Designing a minibinder against TrpR YerC/YecD

The binder covered a mostly helical surface of TrpR YerC/YecD from Candidatus Borkfalkia, where a tyrosine and two leucines lay alongside serines, a histidine and several positively charged side chains.

Target sequence: MKESDKMLDILYATILNCKTKEDAAALLADLCTYQEIEQMAQRAAAAKLLSEGKTYAEIIEQTGISSATLSRVSKELHRGHGGYARCLPGDEGGA

Starting binder, 74 residues: SELISFEEFLDLLEEDDLDDDGDTWLQLTLSDVSEIWDIFDNNENGNGDEIGDEDYEKARELAKKLLKRRREQS

Predicted complex (target, then binder):
């Protein structure tokens, strides 16, 4: 196993130890810059809105995401790594 | 080869502008784009990730027809 694989396993295990929103917020603040967190939050929100059937226009208006980034998020939802599909919160009465 | 990816397809829709009447790719949803894409992707032997660039114009015309139909139904 490469040393980089061991570091990734530490990262994944650290993420999995977050049990509350407060845990996730603290971890991201420690690992990331504010701009990195903002960009990740924007992508996650856009992915959620895409999955809810919003138009590209509505998503840009609501999140401020660039069209180029939104195309990338769309590609990941269409046939990407499955992270959004498996991990985004579901539609719990979602209308 | 003259193949385009899903992400390139979206970029071309944005660049080529659907807007004879102010329509743009921005008025589509992911479901719309995915359904149009799948029509042409299924004409390829199992690739799944690319379409021919000659199919792009047909896909673009389907997107325009979809948006026109929505306008006429609203």
């Amino acid at each position: 196993m490469k040393e980089s694989d061991k570091m990734l396993d530490i990262l994944y295990a650290t993420i999995l130890n977050c049990k509350t929103k407060e845990d996730a917020a603290a971890l991201l603040a420690d690992l990331c810059t504010y701009q990195e967190i903002e960009q990740m939050a924007q992508r996650a929100a856009a992915a959620k809105l895409l999955s809810e059937g919003k138009t590209y226009a509505e998503i840009i208006e609501q999140t401020g995401i660039s069209s180029a980034t939104l195309s990338r998020v769309s590609k990941e939802l269409h046939r990407g790594h499955g992270g959004y599909a498996r991990c985004l919160p579901g539609d719990e009465g979602g209308a | 080869s003259e193949l385009i990816s899903f992400e390139e397809f979206l970029d071309l829709l944005e660049e080529d502008d659907l807007d004879d009447d102010g329509d743009t790719w921005l008025q589509l949803t992911l479901s719309d784009v995915s359904e149009i894409w799948d029509i042409f992707d299924n004409n390829e032997n199992g690739n799944g990730d690319e379409i021919g660039d000659e199919d792009y114009e047909k896909a673009r015309e389907l997107a325009k027809k979809l948006l026109k139909r929505r306008r006429e139904q609203s």

All structures and binding outcomes here were computed, and none was measured. Each trial altered the parent sequence, meaning the best design up to that point. Of the residues named, those numbered below 50 belong to the binder and the rest to the target.

Trial 1. In p.Leu26Met/p.Trp37Tyr, the helix 2 leucine had touched target Tyr56 and Ala57, and the helix 3 tryptophan His78. The prediction placed the pair below the parent sequence. Met26 kept its backbone hydrogen bonds but traded Tyr56 packing for Ile60, while Tyr37 hydrogen-bonded to Ser74 and nearby backbone. Losses elsewhere, including Glu14's bond to Ser67, may have outweighed the gains.

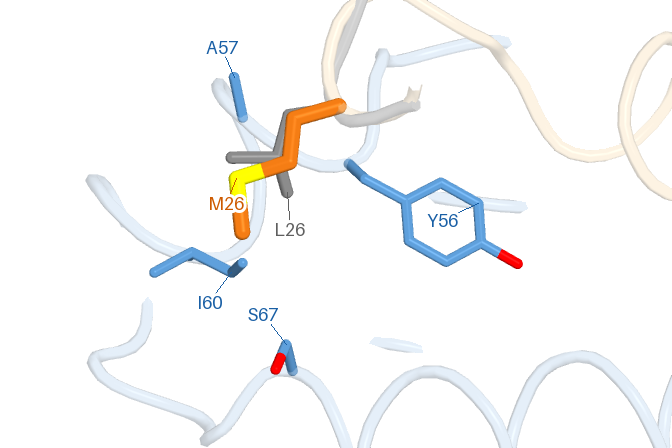
The p.Leu26Met site, with the old side chain gray, the new one orange, and target Tyr56, Ala57 and Ile60 blue. Each close-up shows one of several predicted models, with close polar atoms joined by dashes; the discussion ignores those that don't recur across predictions.

Trial 2. Before p.Leu10Asp/p.Trp37Leu, Leu10 in helix 1 had rested on target Ser71, and Trp37 on His78. Grafting both onto the parent sequence loosened its predicted grip. Asp10 hydrogen-bonded to Ser71, and Leu37 touched Lys75 and His78. Partly burying a carboxylate or losing the large ring could explain the cost.

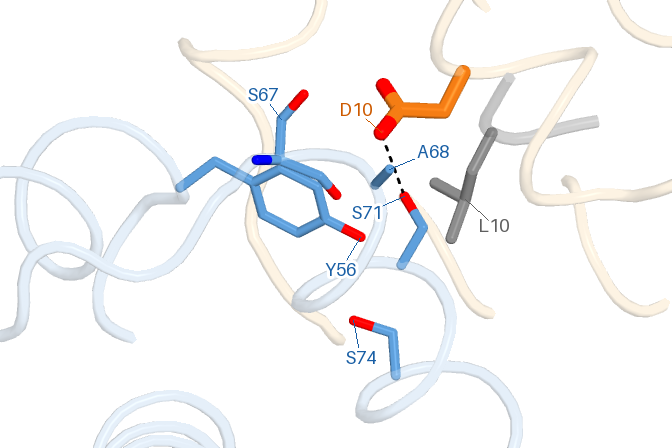
Substitution p.Leu10Asp near target Ser67 and Ser71.

Trial 3. In helix 1, p.Phe6Val/p.Glu7Asp replaced a ring spanning target Ser74, Lys75 and His78 and a glutamate salt-bridged to Arg72. On evaluation, this binder was expected to bind more weakly. Asp7 kept the bridge, but Val6 reached only Lys75, suggesting that valine was too small.

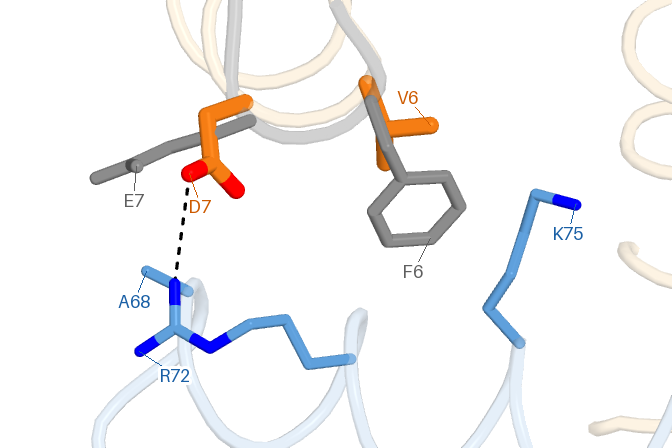
Substitutions p.Phe6Val/p.Glu7Asp near target Arg72 and Lys75, with the old binder overlaid on the new pose.

Trial 4. In helix 3, p.Val33Glu/p.Asp38Ala changed a valine lying against target Tyr56 and an aspartate that grazed His78 and Arg79. Afterwards, the modelled complex was far less stable. No reliable pose emerged, though a charge in place of hydrophobic packing was a plausible cause.

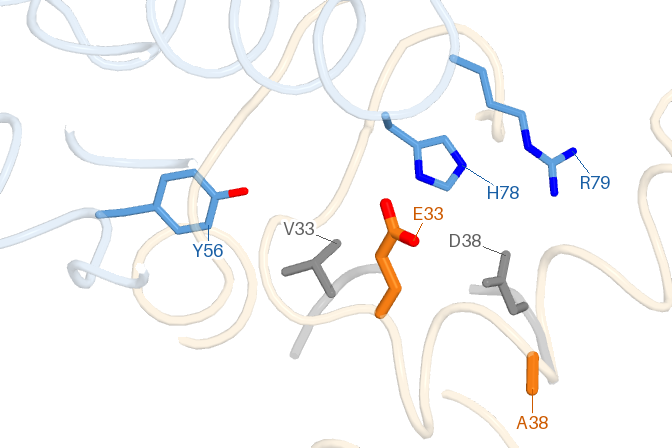
Substitutions p.Val33Glu/p.Asp38Ala placed on the earlier pose, near target Tyr56, His78 and Arg79.

Trial 5. For p.Ser5Asp/p.Trp25Phe, the loop serine had lacked a steady partner, while the helix 2 tryptophan had touched target Tyr56 and Ser67. The calculation ranked the pair above the parent sequence, and both were carried forward. Asp5 formed a salt bridge with Lys75, and Phe25 stayed against Tyr56. The added charge pair probably helped, although neither substitution was tested alone.

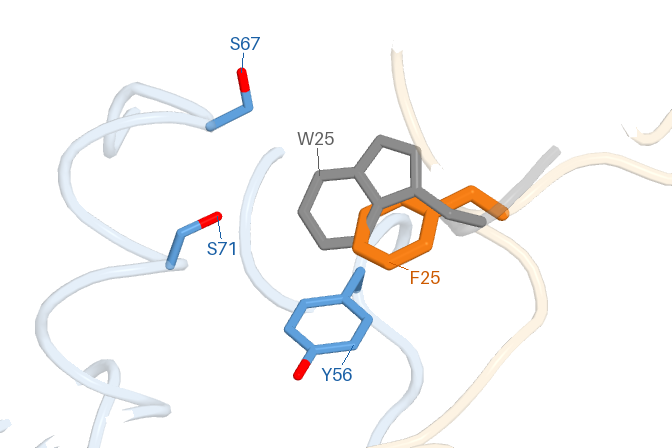
Substitution p.Trp25Phe beside target Tyr56 and Ser67.

Trial 6. With p.Phe6Val/p.Ser34Gly, the affected contacts were Phe6's with target Ser74, Lys75 and His78, and Ser34's hydrogen bond to His78. Adding the pair greatly loosened the computed grip. The pose shifted, Val6 touched Ser71 and Lys75, and Gly34 bonded to His78 through its backbone. The Asp5 bridge was lost, and glycine may also have destabilized helix 3.

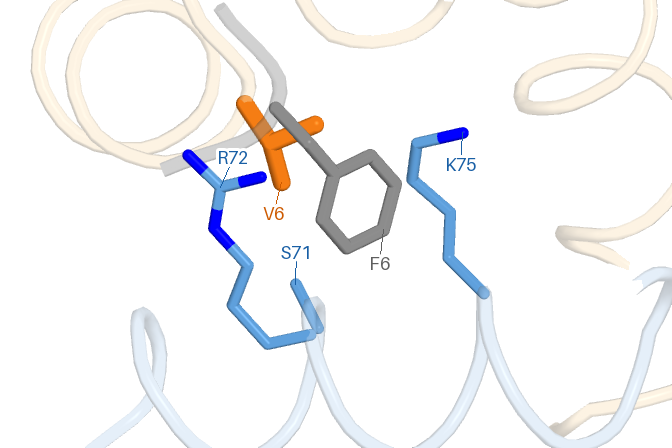
Substitution p.Phe6Val near target Ser71 and Lys75, with the old binder overlaid on the new pose.

Trial 7. The pair p.Glu7Gln/p.Leu30Ser replaced the acid bridging to target Arg72 and a helix 3 leucine nestled against Leu50, Ser74 and Leu77. This binder was predicted to bind far more weakly. It could not be placed with confidence, perhaps because a charge pair and a hydrophobic anchor were removed together.

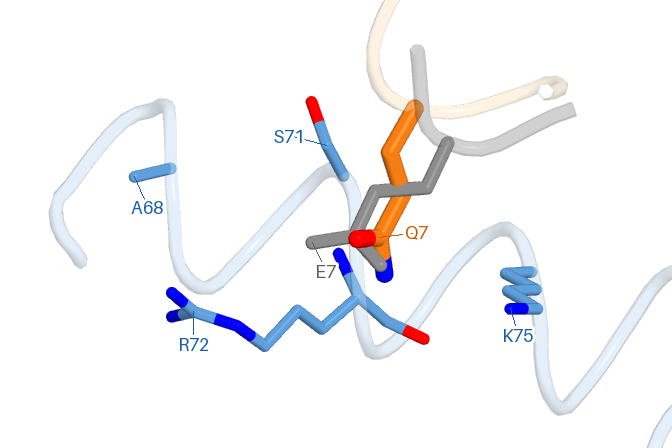
Substitution p.Glu7Gln placed on the earlier pose, near target Arg72 and Lys75.

Trial 8. In p.Glu2Ser/p.Leu30Phe, the loop glutamate had made no lasting contact, and the leucine had met target Leu50, Ser74 and Leu77. Following the change, the modelled complex was more stable, and this became the parent sequence. Ser2 stayed free, while Phe30 kept the leucine's partners and added His78, although Ser34 lost its bond there. Fuller packing by the ring seemed the likelier contributor.

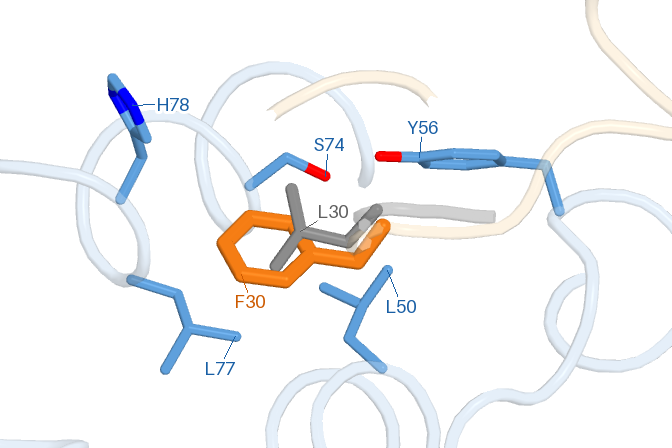
Substitution p.Leu30Phe among target Leu50, Ser74, Leu77 and His78.

Trial 9. Both rings changed by p.Phe6Leu/p.Trp37Tyr had leaned on target His78, with Phe6 also covering Ser74 and Lys75. Predicted binding fell far below that of the parent sequence. Tyr37 again hydrogen-bonded to Ser74, but Leu6 only brushed Lys75 and the Asp5 bridge disappeared. New polar contacts apparently could not make up for those losses.

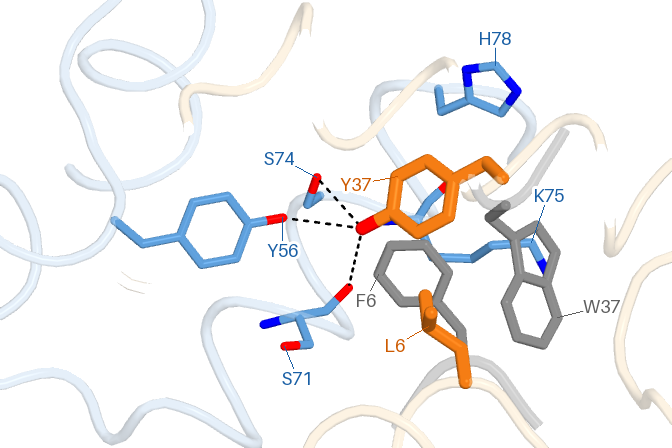
Substitutions p.Phe6Leu/p.Trp37Tyr near target Ser74, Lys75 and His78, with the old binder overlaid on the new pose.

Trial 10. Before p.Leu28Thr/p.Val33Leu, the loop leucine had shared a backbone hydrogen bond with target Tyr56, which the valine also touched. Introducing both sharply weakened the expected grip. No dependable pose was found, so crowding of Tyr56 by the larger Leu33 remained a guess.

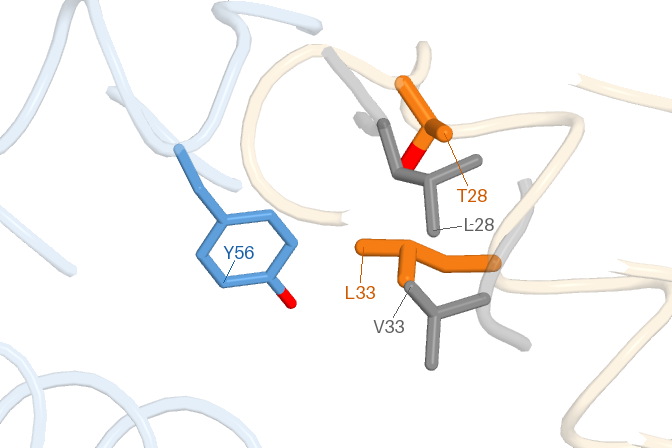
Substitutions p.Leu28Thr/p.Val33Leu placed on the earlier pose, beside target Tyr56.

Trial 11. For p.Leu10Tyr/p.Asp49Tyr, the leucine had contacted target Tyr56 and Ser71, and the loop aspartate had paired with Arg79. Evaluation predicted much weaker binding. The binder's placement was uncertain, but excess bulk at position 10 and removal of the acid were both possible causes.

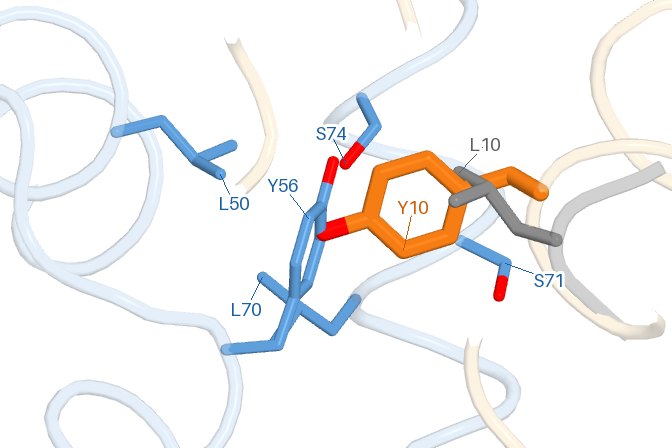
Substitution p.Leu10Tyr placed on the earlier pose, near target Tyr56, Leu70 and Ser71.

Trial 12. The pair p.Phe6Asp/p.Leu10His replaced the ring over target Ser74, Lys75 and His78 and the leucine against Tyr56 and Ser71. The resulting complex was computed to be far less stable. Asp6 paired with Arg72, His10 bonded to Ser67, and Asp5 lost Lys75. The new bonds seemed a poor exchange for nonpolar packing.

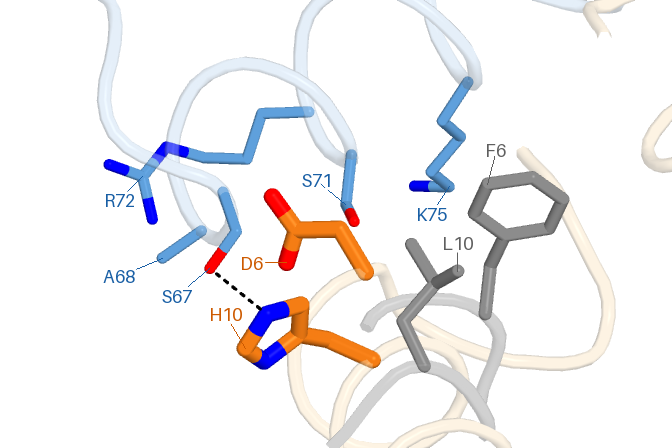
Substitutions p.Phe6Asp/p.Leu10His near target Ser67 and Arg72, with the old binder overlaid on the new pose.

Trial 13. In p.Phe25Ile/p.Asp49Glu, the ring had lain against target Tyr56 and Ser67, and the aspartate had bridged to Arg79. The prediction put this variant far below the parent sequence. Glu49 kept its bridge, although Asp38 lost its own to Arg79, and Ile25 made no steady contact. Isoleucine probably lacked the ring's reach.

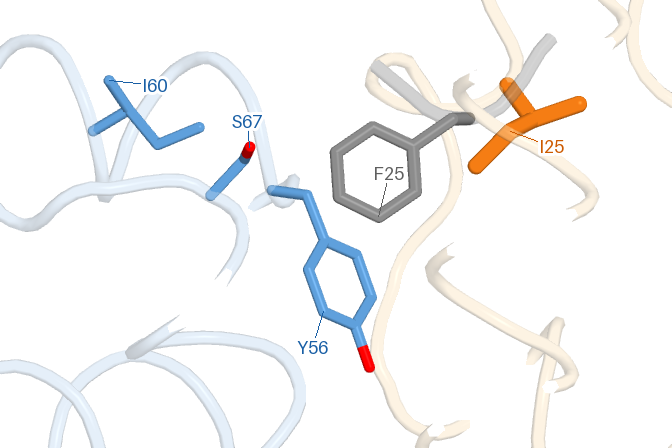
Substitution p.Phe25Ile near target Tyr56, Ile60 and Ser67.

Trial 14. Before p.Glu7Gln/p.Leu28Tyr, the glutamate had paired with target Arg72, and the leucine's backbone with that of Tyr56. Grafting them in loosened the modelled grip considerably. Tyr28 preserved the backbone bond, whereas neutral Gln7 touched Ser71 and Lys75 but lost Arg72, making the missing charge the likelier cause.

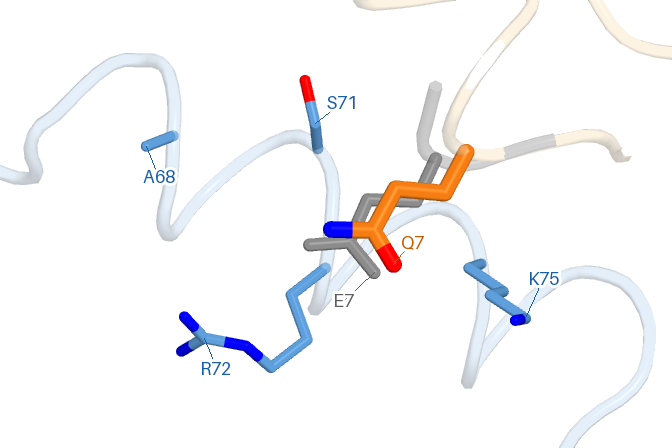
Substitution p.Glu7Gln near target Ser71, Arg72 and Lys75.

Trial 15. With p.Asp5Asn/p.Phe6Leu, the acid paired with target Lys75 changed alongside the ring on Ser74, Lys75 and His78. This binder was expected to bind far more weakly. Asn5 had no stable partner, Leu6 touched only Ser71, and Glu7 lost packing, suggesting that helix 1 sat less snugly.

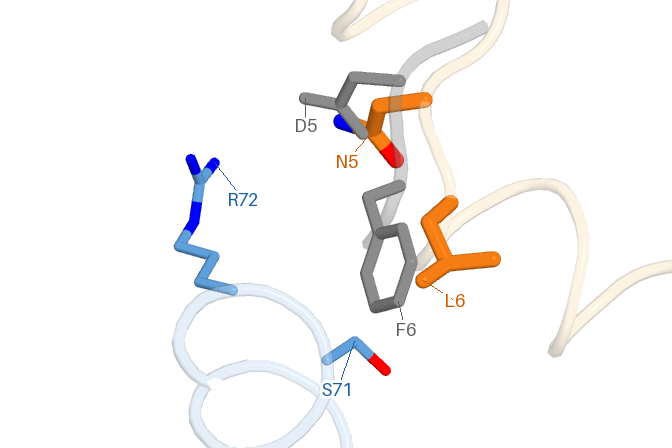
Substitutions p.Asp5Asn/p.Phe6Leu near target Ser71 and Arg72, with the old binder overlaid on the new pose.

Trial 16. In p.Asp11Gln/p.Phe30Leu, the helix 1 aspartate had hydrogen-bonded to target Ser71, and the ring had covered Leu50, Ser74, Leu77 and His78. Following both, the predicted complex was much less stable. Gln11 merely grazed Ala68 and Leu30 fell short of His78, so either loss could have mattered.

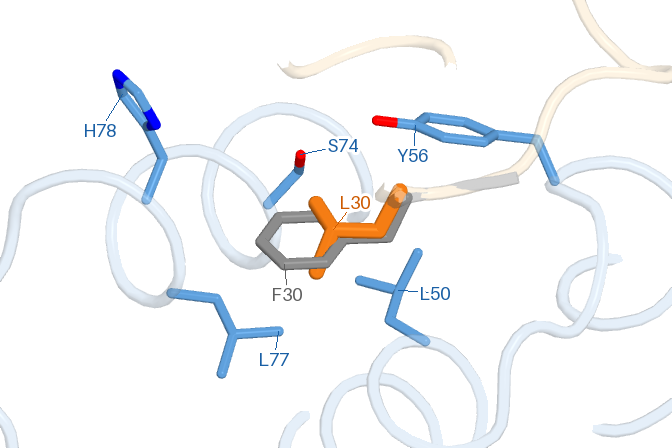
Substitution p.Phe30Leu among target Leu50, Ser74, Leu77 and His78.

The best design came from trial 8. It carried p.Glu2Ser/p.Ser5Asp/p.Trp25Phe/p.Leu30Phe, had a confidently modelled interface, and was predicted to bind far better than the start.

Final sequence: SSLIDFEEFLDLLEEDDLDDDGDTFLQLTFSDVSEIWDIFDNNENGNGDEIGDEDYEKARELAKKLLKRRREQS

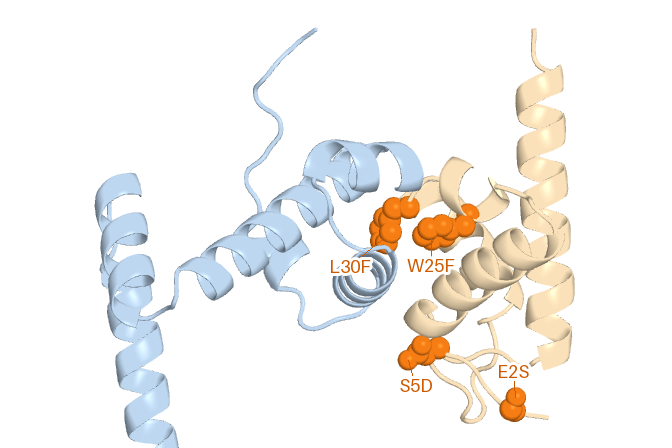
The final complex, with the target pale blue, the binder pale orange, and side chains differing from the start as orange spheres.

The predictions favored aromatic rings at four binder positions: Phe6 over target Ser74, Lys75 and His78, Phe25 against Tyr56, Phe30 reaching from Leu50 and Leu77 to His78, and Trp37 on His78. Around Tyr56 they favored the modest hydrophobic side chains of Leu10 and Val33, with backbone hydrogen bonds from Leu26 and Leu28. Acids suited the basic and polar residues, with Asp5 facing Lys75, Glu7 facing Arg72, Asp11 and Glu14 bonding to serines, and Asp38, Asp41 and Asp49 around Arg79.

They disfavored variants that removed the rings at 6, 25 or 30, neutralized 5 or 7, or put charge or extra bulk at 10 or 33, even when new hydrogen bonds appeared. Because substitutions always came in pairs, each single-position preference remained an inference.